Biochemist: The site is a patch of leucine, isoleucine, methionine and alanine, bordered by charged side chains and loops. How does a small binder cover the greasy part while satisfying the polar rim? The target is a bacterial DUF2620 domain-containing protein, and the binder has 63 residues.

Target sequence: MQLNGKGVLNKMIRIAVGGAIDKAKIAEIIRKIGGEAVDVKIMSDIEAAMAVKNGNADYYIGACATGGGGALALAMALIGAAKCATVSMPGKPPQSENVRKAVKEGKVAFGFTNDHIEKAVPMIVNAILNNKEE

Starting binder: SNLLEYLDFEVELFPGFDVDAVAEIITDELIDEYGDDDDDTEVIVDIEEDGRTLRVRLYKYKN

The predicted pose of the binder on its target:
Amino acid sequence: MQLNGKGVLNKMIRIAVGGAIDKAKIAEIIRKIGGEAVDVKIMSDIEAAMAVKNGNADYYIGACATGGGGALALAMALIGAAKCATVSMPGKPPQSENVRKAVKEGKVAFGFTNDHIEKAVPMIVNAILNNKEE
Amino acid sequence: SNLLEYLDFEVELFPGFDVDAVAEIITDELIDEYGDDDDDTEVIVDIEEDGRTLRVRLYKYKN
């Protein structure tokens, strides 16, 4: 058992990677940024959405090849649109302030277009990690 | 043929969603995720009696 400097047990944030495309790349970026703080699992999109709905994952992150909103179709149907954030769309790049606000508001599912992976995924993971600090 | 993959689960949708449209999305997603040219993949999505719970089954067999 390992404690951080604030007496918090080594509790990992559970992230389900769904969406349509580039799941391994997304997972690699999440692990690189989150390190020991995150537990990342790649799933089919429906299984990732279910994991969050059922409390078996804390967050859903997924990309779509044709549009950022498309990655969230199942997540919205299962988890509810109020808990989902479209991080980017074709022609609308991700903005870190919007991502941070979404996480602070309690959103748990994040969708984006796969050409934004390199910017969107770090923004999402950093926002999640900063929110855990209380 | 040997069974390679098997899924069987239920999921309840939030109100206001077209259950038939969501069932079609799930079917397409699972065929894309699990399907390939060398194996047979079957996805069955049934709408339960409550009209908003879907039972999702996937069978993947080796040819």

Structural biologist: It starts with a strand, a loop and a helix laid against the site. Every structure here, and every gain, loss or tie, is a computational estimate rather than a measurement.

Biochemist: The first trial is E10M. Binder E10, on the strand, only grazes target M50. Is the swap likely to hurt the interaction?

Structural biologist: No, predicted binding stays about the same. Methionine also just brushes M50, so the position probably lies too far out for a greasier side chain to matter. E10 stays.

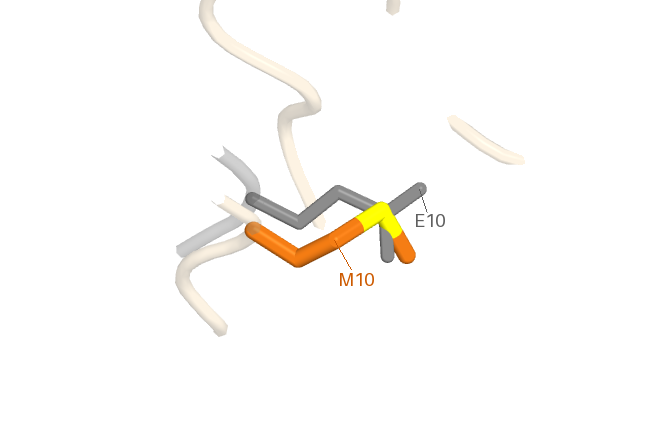
E10M, with no target residue near enough to draw; in close-ups the old side chain is gray, the new one orange and target residues blue. Each close-up shows one of several predicted models, with close polar atoms joined by dashes; the description keeps to bonds found in a majority of the models.

Biochemist: In the binder's loop, F17 rests against target M76 and A77. What's the likely effect of F17K?

Structural biologist: Likely a loss in binding, so F17 stays. The variant has no reliable pose, but I infer that lysine poorly replaces a broad ring on that nonpolar surface.

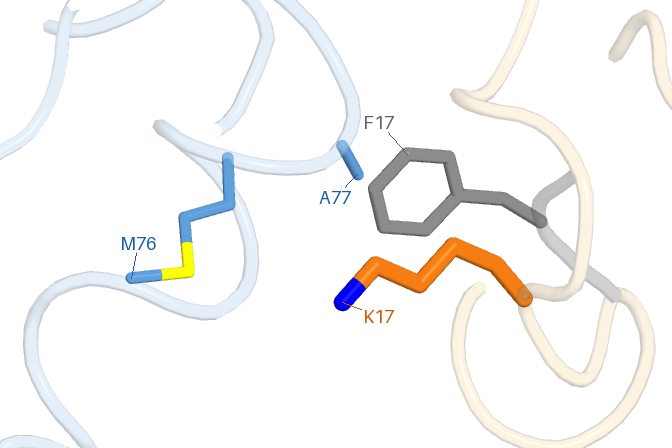
F17K beside target M76 and A77.

Biochemist: Then I25W, on the binder's helix, where isoleucine leans on target L74. Worth it?

Structural biologist: Probably not; binding is predicted to fall. Its placement is uncertain, though the rigid indole may be too bulky for the space beside L74. The incumbent, our best design so far, keeps I25.

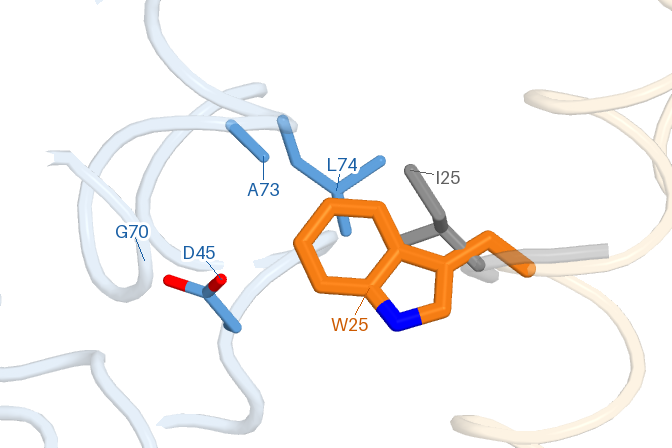
I25W with target D45, G70, A73 and L74.

Biochemist: Binder L13, in the loop, hardly reaches target A77 and L78. Does L13W strengthen the predicted hold?

Structural biologist: No, it gets much weaker, and the swap is dropped. No trustworthy pose emerges, and leucine's faint contacts don't explain so large a loss. Tryptophan might disturb the loop itself.

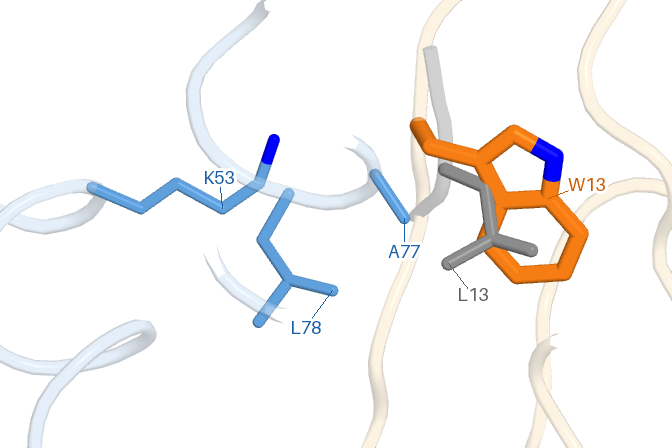
L13W laid onto the earlier design's pose, near target K53, A77 and L78.

Biochemist: Back to binder F17 and its contact with target M76 and A77. Is the target expected to be bound less tightly after F17L?

Structural biologist: Yes, less tightly, again without a dependable pose. Since both leucine and lysine lose ground, being nonpolar seems insufficient here; the ring's size or flat shape probably matters. F17 remains.

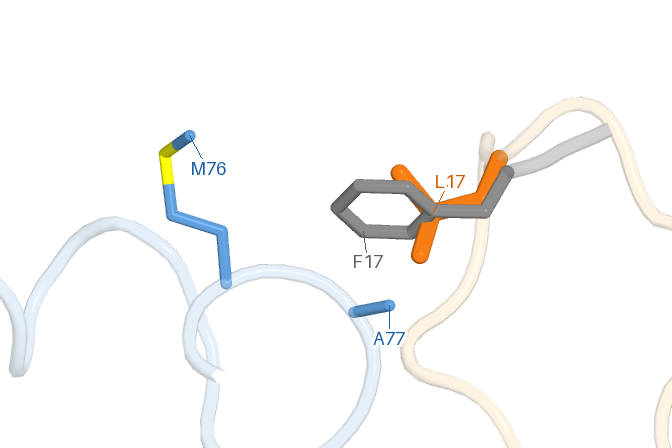
F17L next to target M76 and A77.

Biochemist: Binder E33, on the helix, forms a salt bridge with target K23 and lies against S44. Is the E33H variant a stronger predicted binder than the incumbent?

Structural biologist: Yes, far stronger, and it becomes the incumbent. Histidine hydrogen-bonds to target K23 and the backbone of S44, and packs against M43 and S44. Binder E29 takes over the salt bridge to K23, and binder Y34 settles against target E47, while binder V22 loses touch with target A77. The imidazole probably suits this rim because it can both pack and hydrogen-bond.

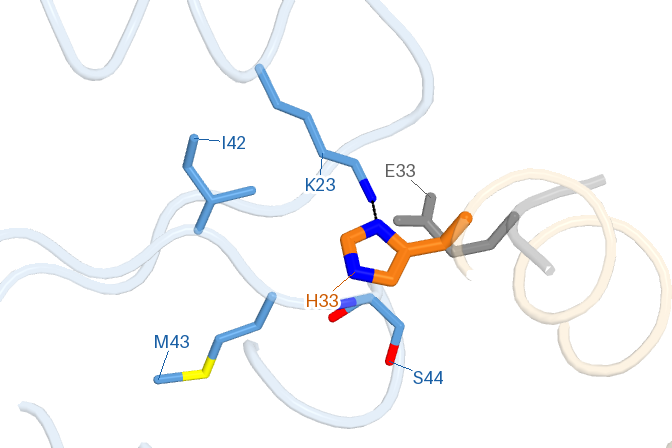
E33H among target K23, I42, M43 and S44.

Biochemist: On the binder's strand, L7 lies against target E47. Is L7K likely to harm the interaction?

Structural biologist: No, it probably stays the same. Lysine keeps the packing and adds a salt bridge to E47, and binder V11 picks up target I46. An exposed ion pair may barely repay the water it displaces. L7 is retained.

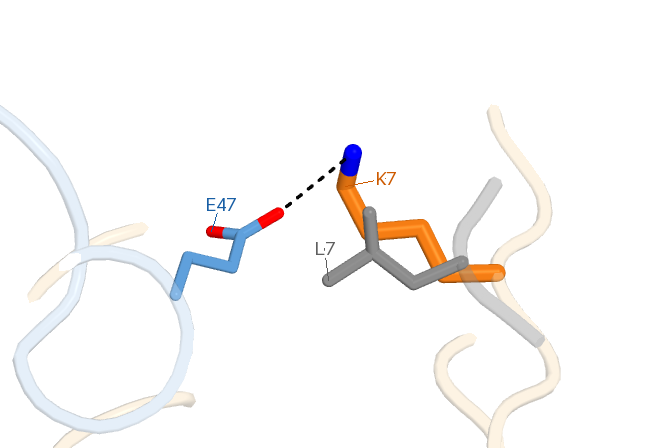
L7K alongside target E47.

Biochemist: In the incumbent, V11 sits on the strand against target L78. What should we expect from V11L?

Structural biologist: Likely a large loss in binding, with no convincing pose. Valine's compact, beta-branched shape favors strands, and leucine's longer reach may crowd the interface. V11 stays.

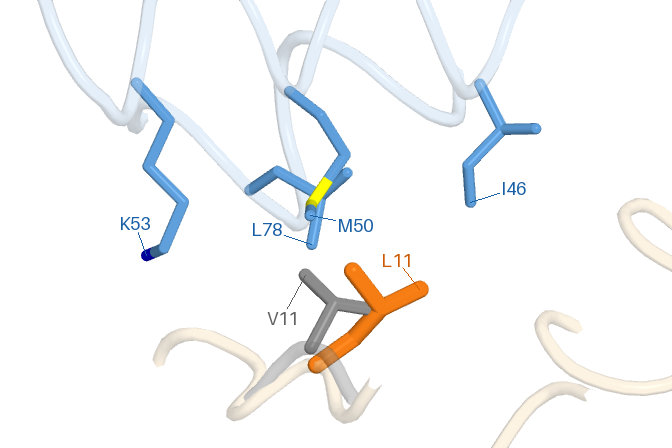
V11L with target I46, M50, K53 and L78.

Biochemist: How about L7Y, replacing the binder leucine that touches target E47? Worth making?

Structural biologist: Probably not; binding is predicted to drop sharply. Tyrosine scarcely meets E47. A rigid ring may fit badly where leucine and lysine both manage, though that weakened contact hardly explains the size of the drop. The swap is discarded.

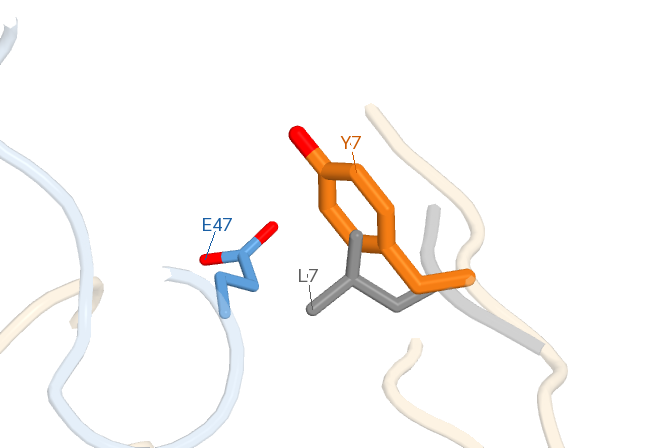
L7Y near target E47.

Biochemist: L30, on the binder's helix, packs against target I46. Does L30I tighten the modelled grip?

Structural biologist: No, it becomes far weaker, so L30 stays. Isoleucine still touches I46, so the contacts offer no explanation. Branching next to the backbone may strain the helix or spoil a close fit.

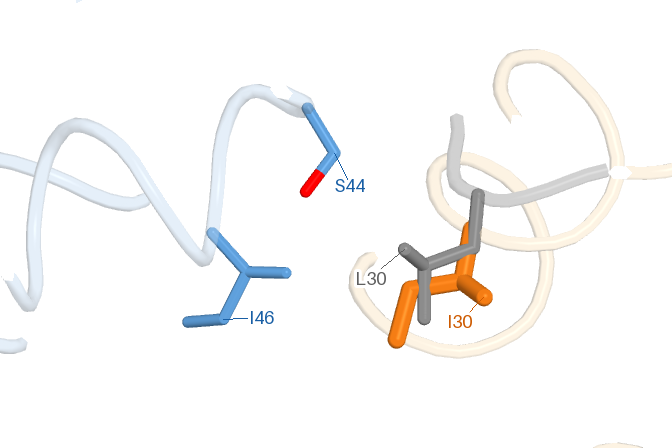
L30I beside target S44 and I46.

Biochemist: Binder H33 hydrogen-bonds to target K23 and the S44 backbone, and packs on M43 and S44. Will predicted binding be looser after H33F?

Structural biologist: Yes, much looser. The pose shifts, phenylalanine lands against target I46, and binder E29 loses both its salt bridge to target K23 and its contact with S44. This ring cannot hydrogen-bond, which suggests that histidine's nitrogens are central to its advantage. H33 is kept.

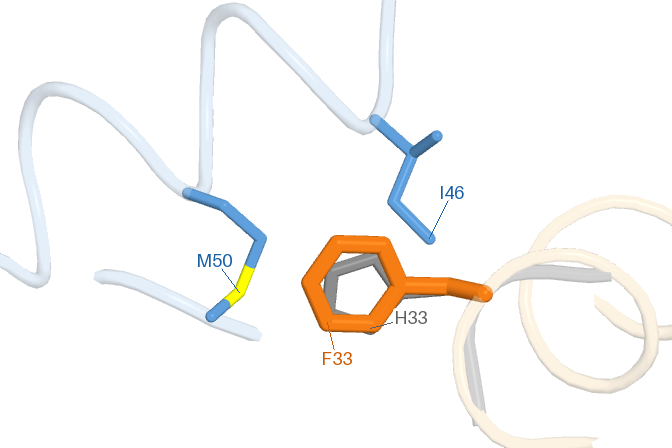
H33F with target I46 and M50, the old binder laid onto the new pose.

Biochemist: Now L7F, again at the binder leucine against target E47. Is this variant predicted to bind more strongly than the incumbent?

Structural biologist: No, far more weakly, and its position on the target is unresolved. Both aromatics fare badly while lysine is tolerated, so I suspect ring bulk is the trouble. L7 remains.

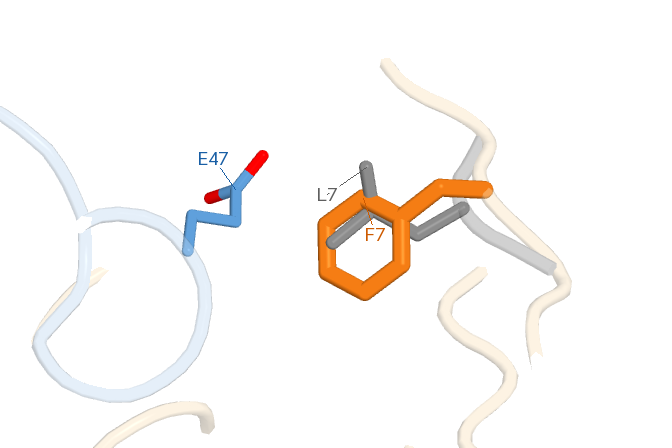
L7F laid onto the earlier design's pose, by target E47.

Biochemist: Binder D32, on the helix, just skims target A20. Is D32G likely to damage the interaction?

Structural biologist: No, little change is predicted. Glycine makes no lasting contact with the target, so the aspartate probably contributes little there. With nothing gained, D32 stays.

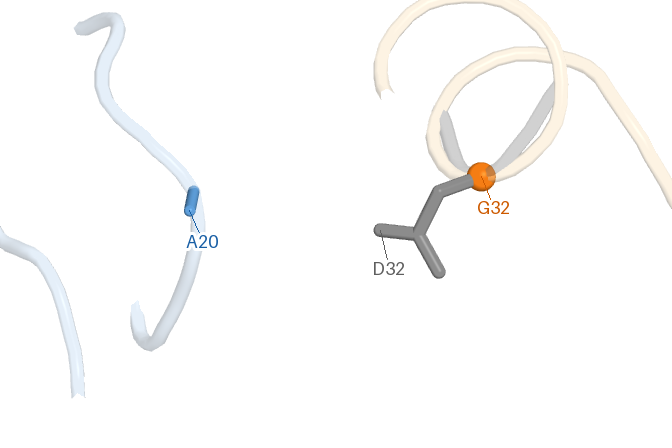
D32G near target A20.

Biochemist: And the likely effect of L30Y, where the binder's leucine meets target I46?

Structural biologist: Likely a large loss, and the swap is set aside. There is no credible pose to inspect. With isoleucine also doing poorly, this spot seems to need leucine's particular shape.

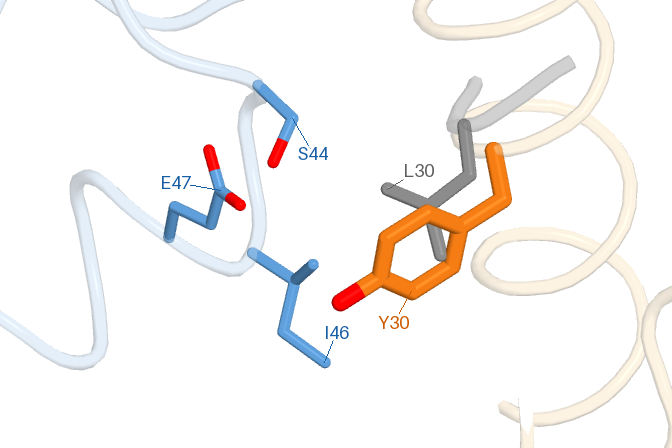
L30Y with target S44, I46 and E47.

Biochemist: Binder E29, on the helix, has that salt bridge to target K23, packs on S44 and D45, and hydrogen-bonds to the D45 backbone. Is E29D worthwhile?

Structural biologist: Probably, yes. A gain in binding is predicted, and the incumbent now carries E33H+E29D. Aspartate gives up the salt bridge but keeps the packing, and hydrogen-bonds to the backbone of both target D45 and I46. Binder L7 also leaves target E47. The shorter side chain probably holds its carboxylate neatly against the start of that target helix, where backbone NH groups need partners.

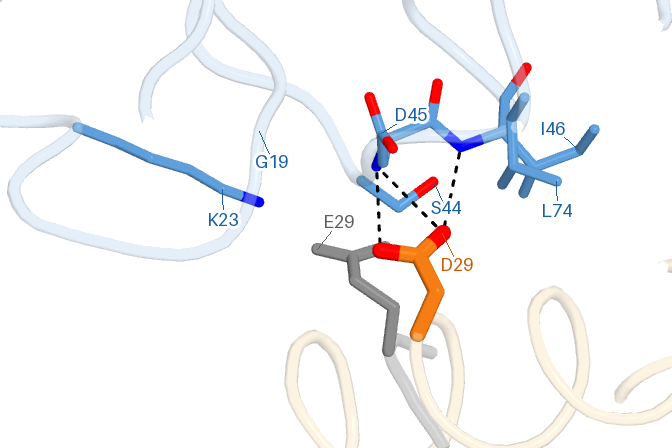
E29D among target G19, K23, S44, D45, I46 and L74.

Biochemist: Does I25M strengthen the predicted hold? The binder's isoleucine still rests on target L74.

Structural biologist: No, it stays roughly where it was, and I25 is kept. Methionine touches target A73 as well as L74, and binder D29 gains contact with L74. A flexible chain apparently fits where tryptophan struggles, but the extra contact brings no clear benefit.

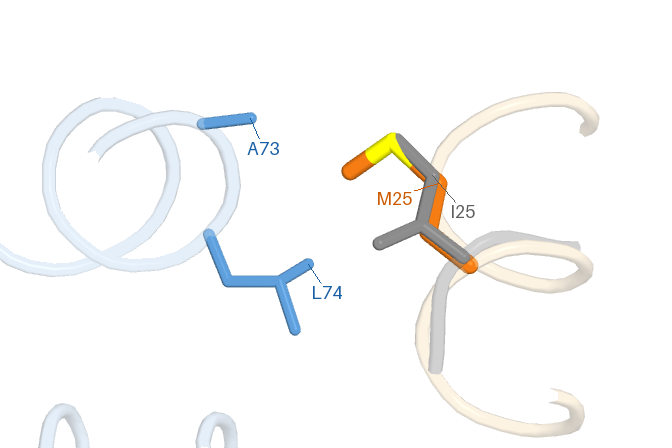
I25M against target A73 and L74.

Biochemist: On the strand, binder E12 makes a backbone hydrogen bond to target K53. Is the target expected to be held less tightly after E12K?

Structural biologist: No, about equally tightly. The bond survives, presumably because the binder's main chain supplies it whatever the side chain's charge. E12 stays.

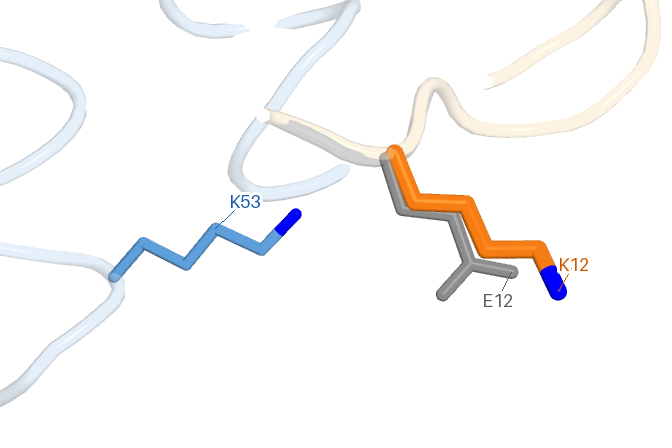
E12K beside target K53.

Biochemist: Binder F9, also on the strand, covers target I46 and M50. Is the F9M variant a stronger predicted binder than the incumbent?

Structural biologist: No, about equivalent. Methionine keeps I46 but loses M50, while binder L7 regains target E47 and binder V11 reaches target I46. Those neighbors may compensate for the missing ring. F9 is retained.

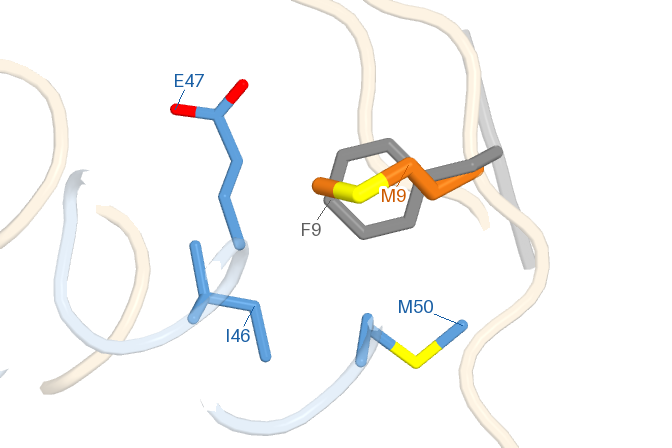
F9M with target I46, E47 and M50.

Biochemist: Which design comes out best overall?

Structural biologist: The one with E33H+E29D. It is predicted to bind far better than the starting design, and its interface is modelled with confidence.

Final binder: SNLLEYLDFEVELFPGFDVDAVAEIITDDLIDHYGDDDDDTEVIVDIEEDGRTLRVRLYKYKN

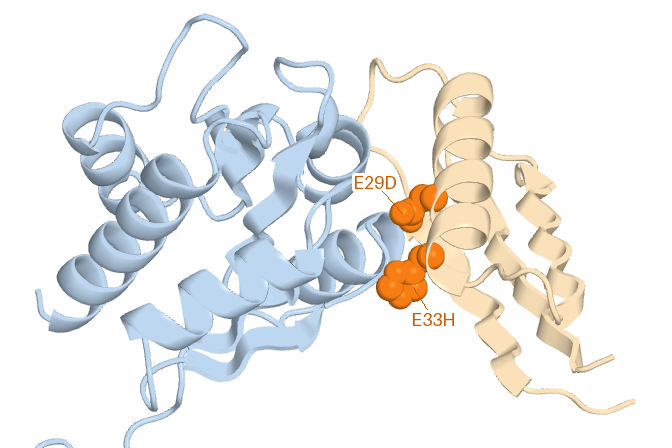
The whole final complex, with the target pale blue, the binder pale orange and the side chains that differ from the start as orange spheres.

Biochemist: So what does this target want from a binder?

Structural biologist: The predictions favor closely fitted nonpolar side chains over the greasy patch. Binder V11 meets target M50 and L78, L30 meets target I46, and F17 meets target M76 and A77; every replacement tried at those three lowers predicted binding. Binder F9, over target I46 and M50, and binder I25, on target L74, each tolerate methionine. Binder F14 packs on target L78 through G80 and bonds backbone to backbone with A77, binder I26 covers target I46 and L74, and binder Y34 hydrogen-bonds to target E47, though none of those three is tested by a swap.

At the polar rim, the predictions favor well-placed hydrogen bonds: a short carboxylate at binder position 29 for the backbone of target D45 and I46, and histidine at binder position 33 for target K23 and the M43–S44 loop. The charge changes tried at binder positions 7, 10, 12 and 32 make little predicted difference. They argue against aromatics at binder position 7, tryptophan at 13 or 25, leucine at 11, isoleucine or tyrosine at 30, giving up the ring at 17, and a ring that cannot hydrogen-bond at 33.